# Reading a Binding Surface: A Minibinder on Ribonuclease HII

The target is ribonuclease HII from the Parcubacteria group, an enzyme that cuts the RNA strand of RNA–DNA hybrids. The binder is a 71-residue helical minibinder. Every structure and binding outcome here comes from a structure prediction model; nothing was measured in a laboratory.

Target sequence: MFMPTRDLEYRLREEGYTAIVGIDEAGRGAWAGPLYAGAVILDDAGAEVLSGIVKDSKVMTAHQRDNAYNAIVANALAWGVGCSSHDEIDTLGLARANQLAAERALQQLTQPYDYVILDGRLTVSFDIPQQSIIDGDAKCLSIAAASIIAKVSRDRVMRECHEQYPEYGFDTHVGYGTREHQTALNTYGACPLHRKSYAPIRALLSL

Starting binder sequence: MTEVEELKEEIAKLFKEFKEEYFDIPKEDAATEFFDFLEHKGIPQERLSKRVKVLQDYQAFLQELIDEAYQ

The two are predicted to dock like this:
């Protein structure tokens, strides 16, 4: 398919913006565990290195994502990661929890920024110029890099969750709704990491 | 049948198995989780990652399967 580019970032530079952050999340659809967001700022040097390594995350293997993660950490001008817990998802709702994860990722950045580009329909509540881009992780290199940061970070946490609660298959499905996951819910009930506000868990708890 | 056509047929069969197993997964996550599903099924990464043209053909074909499944 296509490699993400810096076309939007260059257009924003022509408009006078100097440091553009790409943001994406991972884990919105999972039945358990946290929601993660990545934030990445690239300069031209970092973008040159990463352009052949960072692809649309939808076509990368787990091994390729791990390699890309290491390359992003080594070559990005700045990067950050934020998360919202399953409790925060249940309490705040998914939309606000998603914004909160992105805002926390922005707060981890060690470099100033003046524009934010985000995947899909994600926004932040901060008063800063921002643009949400449908399929942004396929189109924009910094968003693609952010998606890898979010996905790899979340998958690592879900493997830790599997060590704590090995009954559910978190090392395989990373919390998504699979037949294995449903079978485990039916057999063992929900664990503390399950999102109680989500339909499958809510249905189980109401029985 | 060419190697590409055999791989596409295998991928279509595995995608059907994936959707049966991953019955509640958002469209935007389907491609990534499908690739991880293939790895767990033991599909050699060399068949997918070493052939850029074959990988590009898979990407387009996988997107067709996803679009069809989420109509």
């Amino acid at each position: 398919m296509f490699m993400p580019t810096r076309d939007l970032e260059y257009r924003l530079r022509e408009e006078g913006y100097t440091a553009i952050v790409g943001i994406d999340e991972a884990g919105r659809g999972a039945w358990a565990g946290p929601l993660y967001a990545g934030a990445v700022i690239l300069d031209d040097a970092g973008a040159e290195v990463l352009s052949g390594i960072v692809k649309d995350s939808k076509v990368m293997t787990a091994h390729q994502r791990d390699n890309a993660y290491n390359a992003i950490v080594a070559n990005a001008l700045a990067w950050g990661v934020g998360c919202s817990s399953h409790d925060e998802i249940d309490t705040l709702g998914l939309a606000r929890a998603n914004q909160l994860a992105a805002e926390r990722a922005l707060q981890q950045l060690t470099q100033p920024y003046d524009y934010v580009i985000l995947d899909g329909r994600l926004t932040v509540s901060f008063d800063i110029p921002q643009q949400s881009i449908i399929d942004g992780d396929a189109k924009c290199l910094s968003i693609a890099a952010a998606s890898i940061i979010a996905k790899v970070s979340r998958d690592r946490v879900m493997r830790e969750c599997h060590e704590q609660y090995p009954e559910y298959g978190f090392d395989t499905h990373v919390g998504y709704g699979t037949r294995e996951h449903q079978t485990a819910l039916n057999t063992y009930g929900a664990c503390p990491l399950h999102r109680k506000s989500y339909a499958p868990i809510r249905a189980l708890l109401s029985l | 049948m060419t190697e590409v056509e055999e791989l596409k047929e295998e991928i279509a069969k595995l995608f059907k198995e994936f959707k049966e197993e991953y019955f509640d997964i958002p469209k935007e996550d389907a491609a990534t989780e499908f690739f991880d599903f293939l790895e767990h099924k033991g599909i050699p990464q060399e068949r997918l990652s070493k052939r850029v043209k074959v990988l590009q053909d898979y990407q387009a074909f996988l997107q067709e399967l996803i679009d069809e499944a989420y109509q």

In the starting pose, the end of the binder's helix 1 and the loop after it (E20 to P26) lie along the target's 176–180 stretch and reach W31 and G29. F23 touches W31, G177, T178, R179 and Q182, while D24 hydrogen-bonds to W31. Helix 2 then crosses a charged and greasy patch: E33 forms a salt bridge with the target's K151, D36 forms one with R65, and F35 rests against V59 and M60. From helix 4, Q59 touches V59.

Each variant below is compared with the running best, the strongest predicted design so far. A variant predicted to bind better takes over that role; otherwise its swaps are dropped. Try answering each question before reading on.

## 1. E20Q/E21G

Would the E20Q/E21G variant bind the target less well than the running best?

Result: Yes, far less well, by prediction. Both residues sit near the end of helix 1. E20 contributes a backbone hydrogen bond to the target's R179. E21 does more: its side chain hydrogen-bonds to the backbone of R179 and E180 and lies against T178 and R179. The model finds no reliable placement for the variant. Glycine has no side chain to make E21's contacts, which may explain the loss, though the two swaps were not separated.

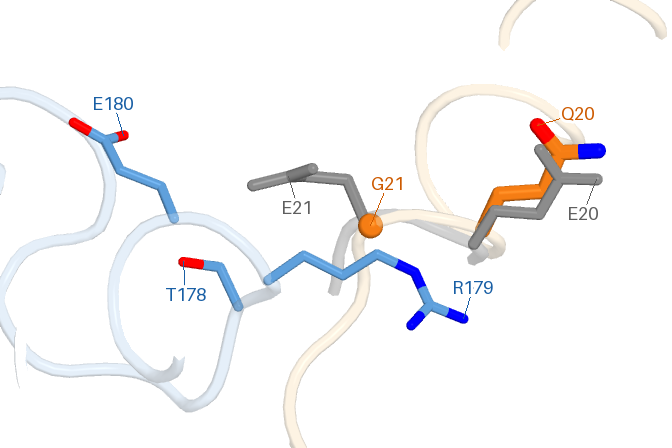
Close-up of E21G and E20Q laid onto the earlier design's pose, with the old side chains gray, the new ones orange and the target's T178, R179 and E180 blue. Throughout, dashed lines are the polar contacts of just the one model drawn; the discussion ignores those that don't recur across predictions.

## 2. F23I/A31M

Does predicted binding rise after F23I/A31M?

Result: Yes, it rises plainly, and I23 and M31 carry forward. In the loop, F23 touched five target residues; I23 keeps the backbone pairing with the target's G177 and the contacts with T178 and R179, but gives up W31 and Q182. On helix 2, M31 adds V59 to the K58 contact that A31 already had. Elsewhere, the binder's E39 and Q56 gain hydrogen bonds to the backbone of A62 and V59, and V52 reaches T61. The gain may come from this wider set of contacts, but neither swap can claim it alone.

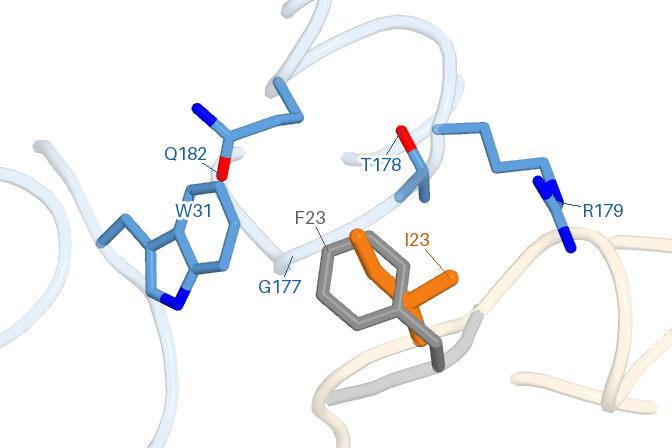
Close-up of F23I with the target's W31, G177, T178, R179 and Q182.

## 3. I23S/V52L

Which direction does predicted binding move with I23S/V52L?

Result: Downward, by a large margin. I23 is the loop residue lying against the target's T178 and R179, and V52, on helix 3, touches T61. The variant yields no dependable pose, so its new contacts cannot be read. Serine is smaller and more polar than isoleucine, which probably suits this contact less well. V52L keeps a greasy side chain, but its share of the loss is unknown.

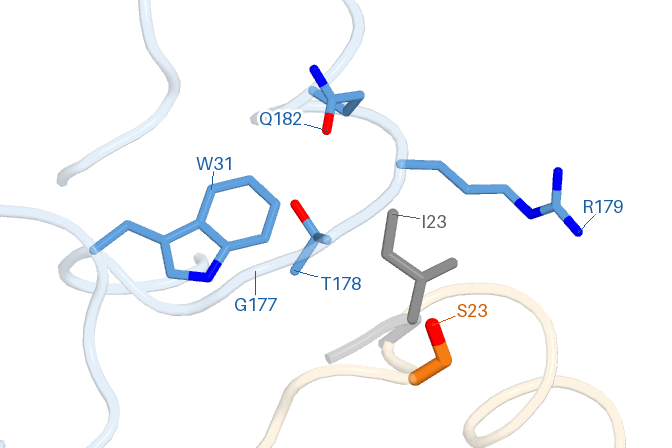
Close-up of I23S laid onto the earlier design's pose, with the target's W31, G177, T178, R179 and Q182.

## 4. D24L/E39Q

Does D24L/E39Q improve predicted complementarity at the interface with the target?

Result: No, predicted binding worsens greatly. In the running best, loop residue D24 hydrogen-bonds to the target's W31 and pairs backbone to backbone with G177. On helix 2, E39 hydrogen-bonds to the backbone of A62. The variant's placement is too uncertain to interpret. Leucine cannot replace D24's side-chain hydrogen bond, a likely part of the problem. Glutamine can still hydrogen-bond, so the role of E39Q stays open.

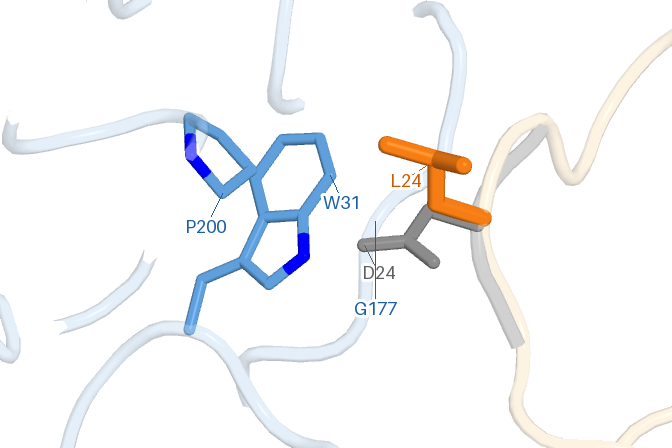
Close-up of D24L with the target's W31, G177 and P200.

## 5. F35R

Would the F35R variant bind the target less well than the running best?

Result: Yes, far less well, the model predicts. F35 is on helix 2, against the target's V59. R35 still touches V59 and adds K58, while the binder's D29 gains a hydrogen bond to the backbone of G29. Against that, V52 loses T61 and Q56 loses its hydrogen bond to the backbone of V59. This swap was made alone, so the drop belongs to it. A positive charge beside K58, in place of a greasy ring, is a plausible cause.

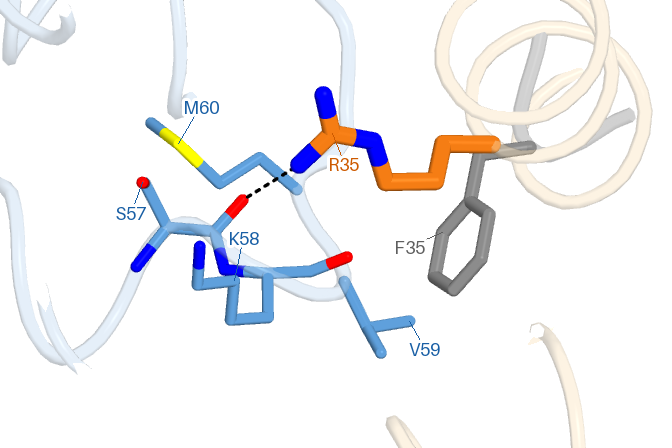
Close-up of F35R with the target's S57, K58, V59 and M60.

## 6. D24K/E39Q

Does predicted binding rise after D24K/E39Q?

Result: No, it falls sharply. E39Q returns, now with lysine at position 24. D24 starts from the same hydrogen bond to the target's W31, and E39 from its bond to the backbone of A62. Again the model offers no pose worth trusting. Lysine is polar but reverses the charge of aspartate, so polarity alone does not seem to rescue the pair. With E39Q present both times, position 24 cannot take all the blame.

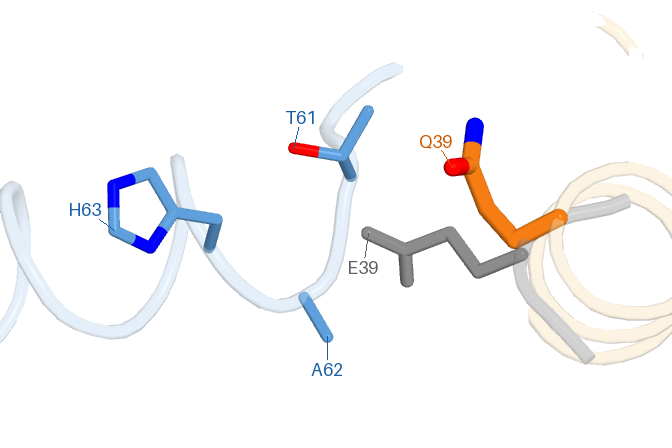
Close-up of E39Q laid onto the earlier design's pose, with the target's T61, A62 and H63.

## 7. Y22A/E33V

Which direction does predicted binding move with Y22A/E33V?

Result: Downward, plainly. Y22, in the loop, lies against the target's Y176 and T178; A22 only grazes G177. On helix 2, E33 loses its salt bridge with K151 when it becomes valine, though V33 still touches Y176. I23 picks up W31 and Q182, evidently not enough to compensate. The lost aromatic surface and the lost charge pairing are both reasonable suspects, and the test does not separate them.

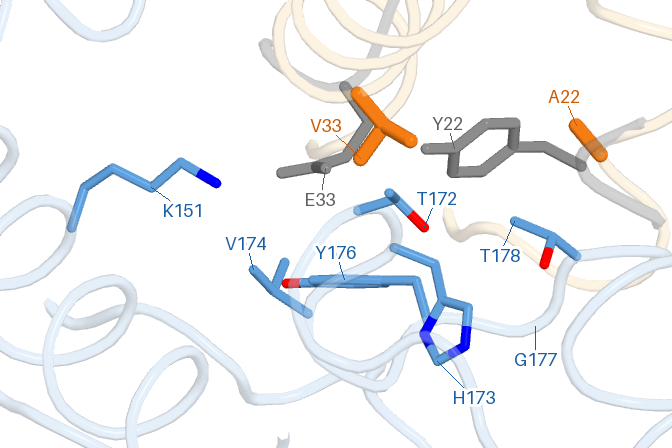
Close-up of Y22A and E33V with the target's K151, T172, H173, V174, Y176, G177 and T178.

## 8. R51L

Does R51L improve predicted complementarity at the interface with the target?

Result: Yes, predicted binding improves greatly, and L51 carries forward. Position 51 is on helix 3, and neither the arginine nor the leucine has a lasting contact with the target. The one listed gain is elsewhere, where F35 now also touches T61. These contacts do not explain so large an effect. A change within the binder itself is possible, but the contacts cannot show it.

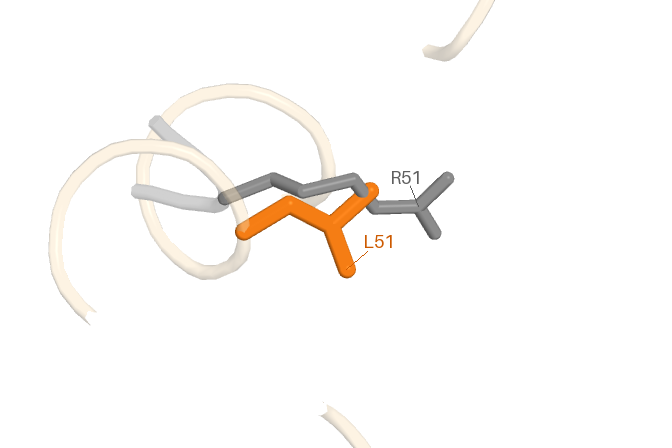
Close-up of R51L, with no target residue close enough to be drawn.

## 9. E33D/E39K

Would the E33D/E39K variant bind the target less well than the running best?

Result: Yes, far less well, according to the prediction. Both positions are on helix 2. E33 holds a salt bridge with the target's K151 and touches Y176; E39 touches T61 and A62 and hydrogen-bonds to the backbone of A62. No trustworthy pose emerges for the variant. D33 keeps the negative charge on a shorter side chain, whereas K39 reverses the charge, which may be the more disruptive change. That remains a guess, since the swaps came together.

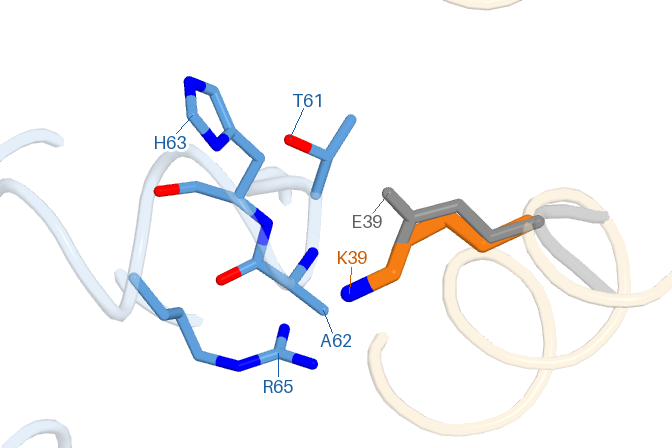
Close-up of E39K laid onto the earlier design's pose, with the target's T61, A62, H63 and R65.

## 10. D24V/D36I

Does predicted binding rise after D24V/D36I?

Result: No, it falls by a large margin. D24 is the loop residue bonded to the target's W31. D36, on helix 2, now forms salt bridges with both R65 and K151, despite the nearby negative charge of the target's D155. The model cannot place the variant with confidence. Valine and isoleucine carry no charge and cannot make these side-chain interactions, which likely contributes, but the two losses are not separated.

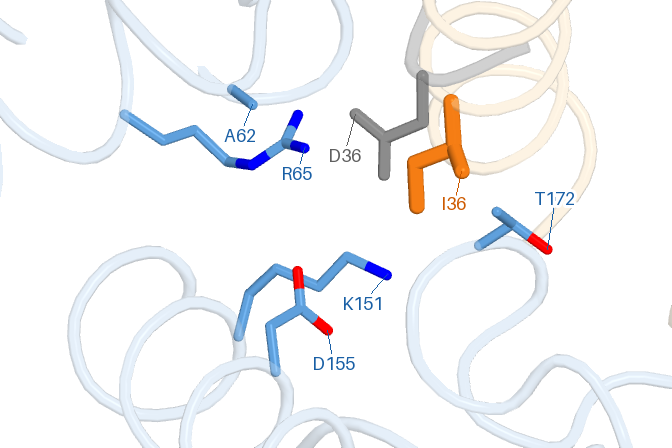
Close-up of D36I with the target's A62, R65, K151, D155 and T172.

## 11. P26V/E39L

Which direction does predicted binding move with P26V/E39L?

Result: Downward, and far. P26, in the loop, touches the target's G29; V26 holds no lasting contact. L39 still lies against T61 and A62 but loses E39's hydrogen bond to the backbone of A62. The binder's E28 also loses its salt bridge with the target's R28. Leucine's inability to form that hydrogen bond is a probable factor, alongside whatever P26V contributes.

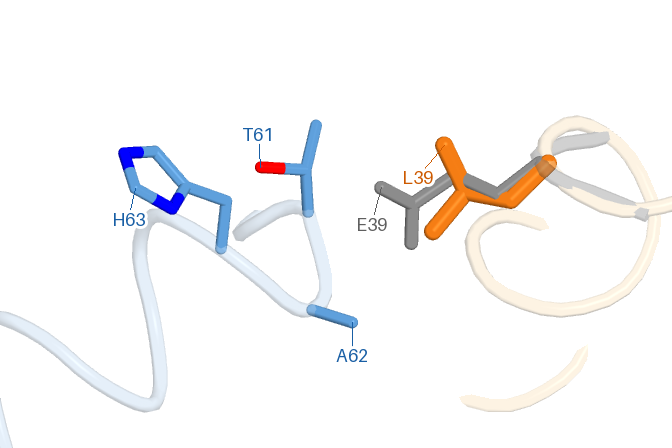
Close-up of E39L with the target's T61, A62 and H63.

## 12. E20M/D36E

Does E20M/D36E improve predicted complementarity at the interface with the target?

Result: No, predicted binding worsens greatly. On helix 1, M20 keeps the backbone hydrogen bond to the target's R179. On helix 2, E36 keeps the salt bridge with R65 but loses the one with K151, and still sits near the negative D155. Glutamate has the same charge as aspartate but is longer, so size may matter here as well as charge. The role of E20M is unresolved.

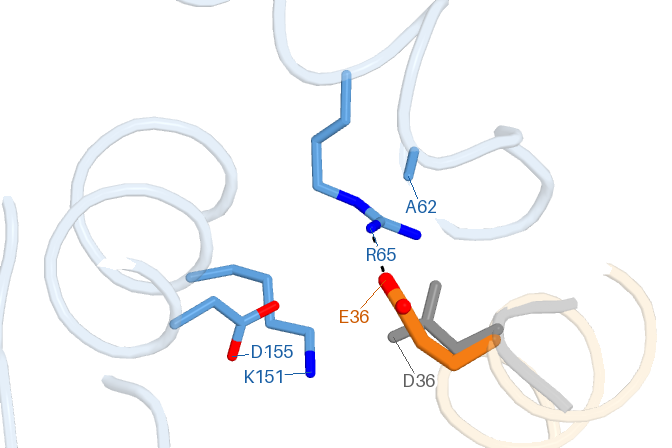
Close-up of D36E with the target's A62, R65, K151 and D155.

## 13. E21M/F35R

Would the E21M/F35R variant bind the target less well than the running best?

Result: Yes, far less well, in the model's estimate. M21, on helix 1, keeps the backbone pairing with the target's R179 but loses the side-chain hydrogen bonds to the backbone of R179 and E180. On helix 2, R35 still touches V59 and T61 but gives up M60. F35R was already predicted to be very harmful alone in an earlier background, so it may account for much of the fall; E21M's share is unclear.

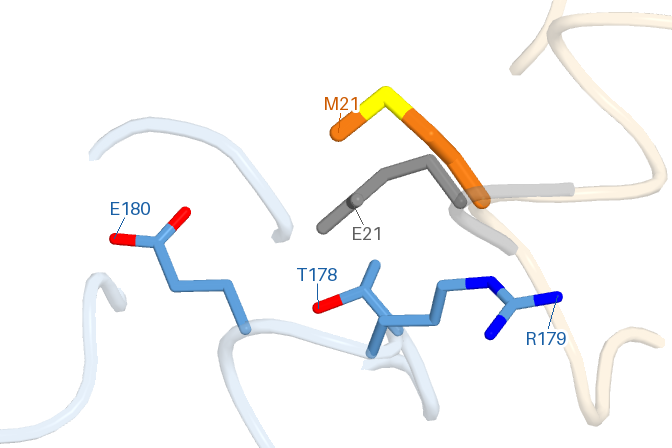
Close-up of E21M with the target's T178, R179 and E180.

## 14. Q59R

Does predicted binding rise after Q59R?

Result: No, it stays about flat, so Q59 remains. This helix 4 residue touches the target's V59. R59 keeps that contact, adds F2 and D56, and forms a salt bridge with D56. Opposite charges make the new pairing sensible, yet it brings no predicted benefit. The contacts do not say why.

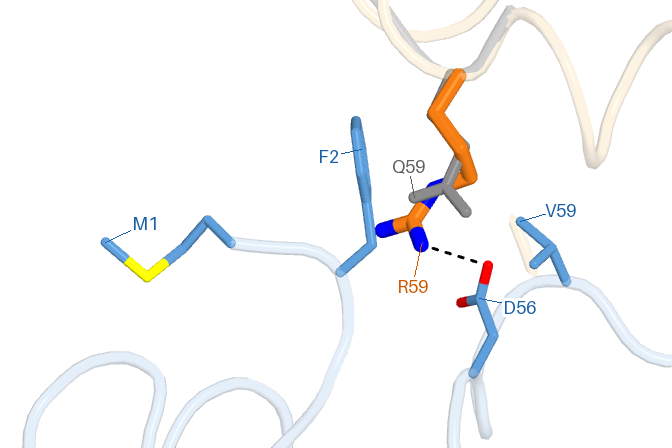
Close-up of Q59R with the target's M1, F2, D56 and V59.

## 15. M31A/F35M

Which direction does predicted binding move with M31A/F35M?

Result: Upward, plainly, and A31 and M35 carry forward. Both positions are on helix 2. A31, the original residue, makes only slight contact with the target's K58, where M31 also touched V59. M35 keeps V59 and M60 but lets go of T61. Nearby, Q56 gains D56 and Q59 gains F2. Methionine is greasy like phenylalanine, so it plausibly still suits this patch, but the gain belongs to the pair.

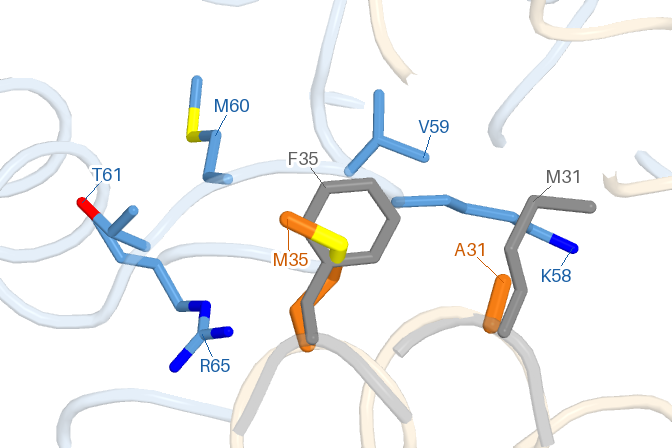
Close-up of F35M and M31A with the target's K58, V59, M60, T61 and R65.

## 16. Y22A/Q59N

Does Y22A/Q59N improve predicted complementarity at the interface with the target?

Result: No, predicted binding worsens plainly. A22 again loses the target's Y176 and T178, leaving a faint contact with G177. On helix 4, Q59 touches F2 and V59 and hydrogen-bonds to D56; the shorter N59 reaches only M1. The binder's T32 moves from K151 to K58, A31 touches K58 more firmly, and I23 gains Q182. Two smaller side chains probably cover less of the target, but their effects are combined.

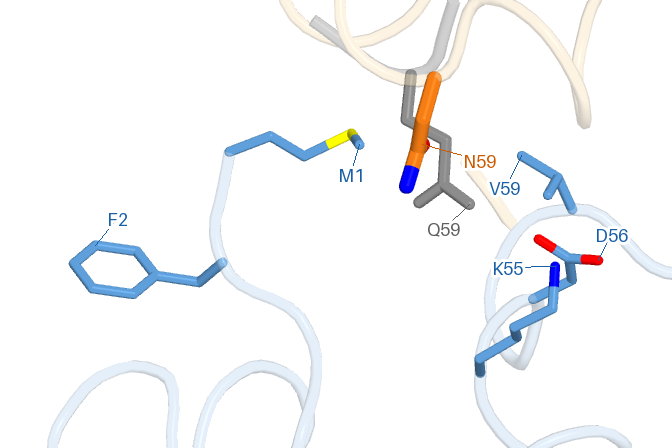
Close-up of Q59N with the target's M1, F2, K55, D56 and V59.

## 17. E21L/E33V

Would the E21L/E33V variant bind the target less well than the running best?

Result: Yes, far less well, as predicted. L21 keeps the backbone pairing with the target's R179 but loses the side-chain hydrogen bonds to the backbone of R179 and E180. V33 keeps Y176 but loses the salt bridge with K151. Y22 also loses Y176, and Q59 loses F2. Two greasy side chains replace two charged ones that had polar partners, a likely reason for the fall.

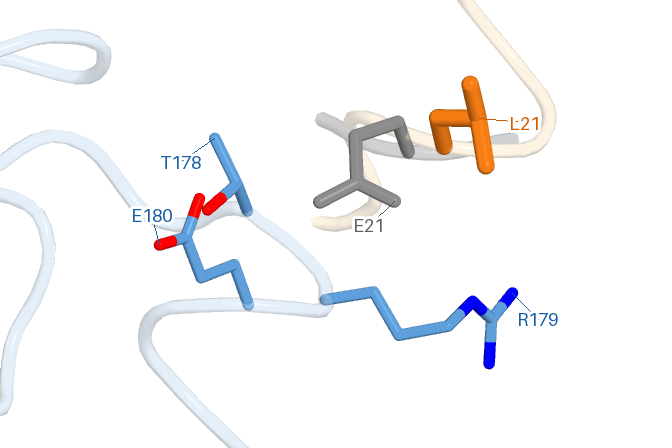
Close-up of E21L with the target's T178, R179 and E180.

## 18. E20A/Y22N

Does predicted binding rise after E20A/Y22N?

Result: No, it falls plainly. A20 keeps the backbone hydrogen bond to the target's R179. N22 loses Y176 and has only a light touch on G177 and T178. Next door, E21 loses T178 and its hydrogen bond to the backbone of R179, while T32 gains K58. Asparagine is smaller than tyrosine and not aromatic, which may explain the weaker fit, though E20A was changed at the same time.

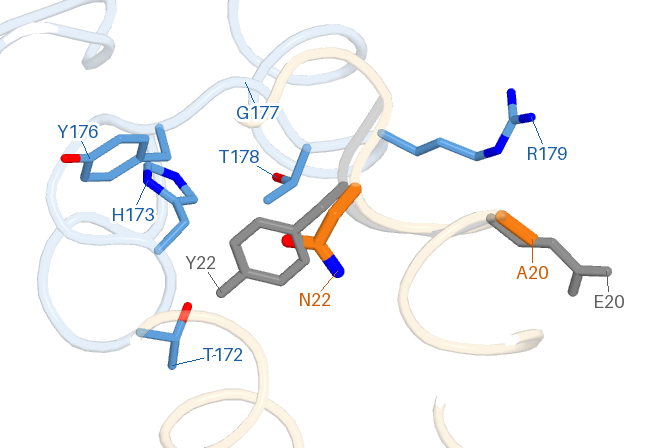
Close-up of Y22N and E20A with the target's T172, H173, Y176, G177, T178 and R179.

## The overall best

The best design is the one reached with M31A/F35M. It differs from the start by F23I, R51L and F35M, since position 31 has returned to alanine. It is predicted to bind far better than the starting design, with a confident modelled interface.

Final binder sequence: MTEVEELKEEIAKLFKEFKEEYIDIPKEDAATEFMDFLEHKGIPQERLSKLVKVLQDYQAFLQELIDEAYQ

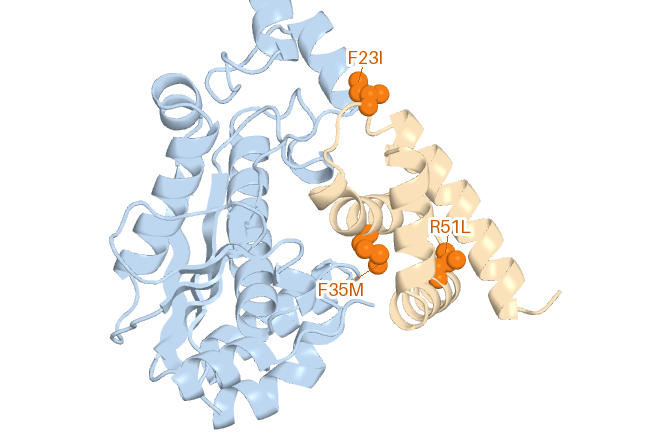
The whole final complex, with the target pale blue, the binder pale orange and the side chains that differ from the start shown as orange spheres.

## What this target wants from a binder

Along the target's 176–180 stretch, the predictions favor glutamate at 21, tyrosine at 22, isoleucine at 23 and aspartate at 24. Glycine, methionine and leucine at 21 all appear in much weaker variants, as do leucine, lysine and valine at 24. Alanine and asparagine at 22 appear in weaker ones. Each of these swaps had a partner, so the pattern is suggestive rather than proven. At 20, the contact comes from the backbone, and the need for glutamate itself is unsettled.

Across helix 2, the predictions favor acids facing the target's basic residues: glutamate at 33 for K151, and aspartate at 36 for R65 and K151. Glutamate at 39 suits the backbone of A62. Swaps here also came in pairs, so their separate costs are unknown. Position 35 gives a firmer lesson: keep it greasy, as phenylalanine or methionine, and avoid arginine, which is predicted to be very harmful alone.

Proline at 26 is worth keeping, with the same caution about paired swaps. Position 59 tolerates arginine, so an added salt bridge is not automatically a gain. Finally, leucine at 51 is strongly favored without touching the target, a reminder to look beyond the interface when choosing what to change.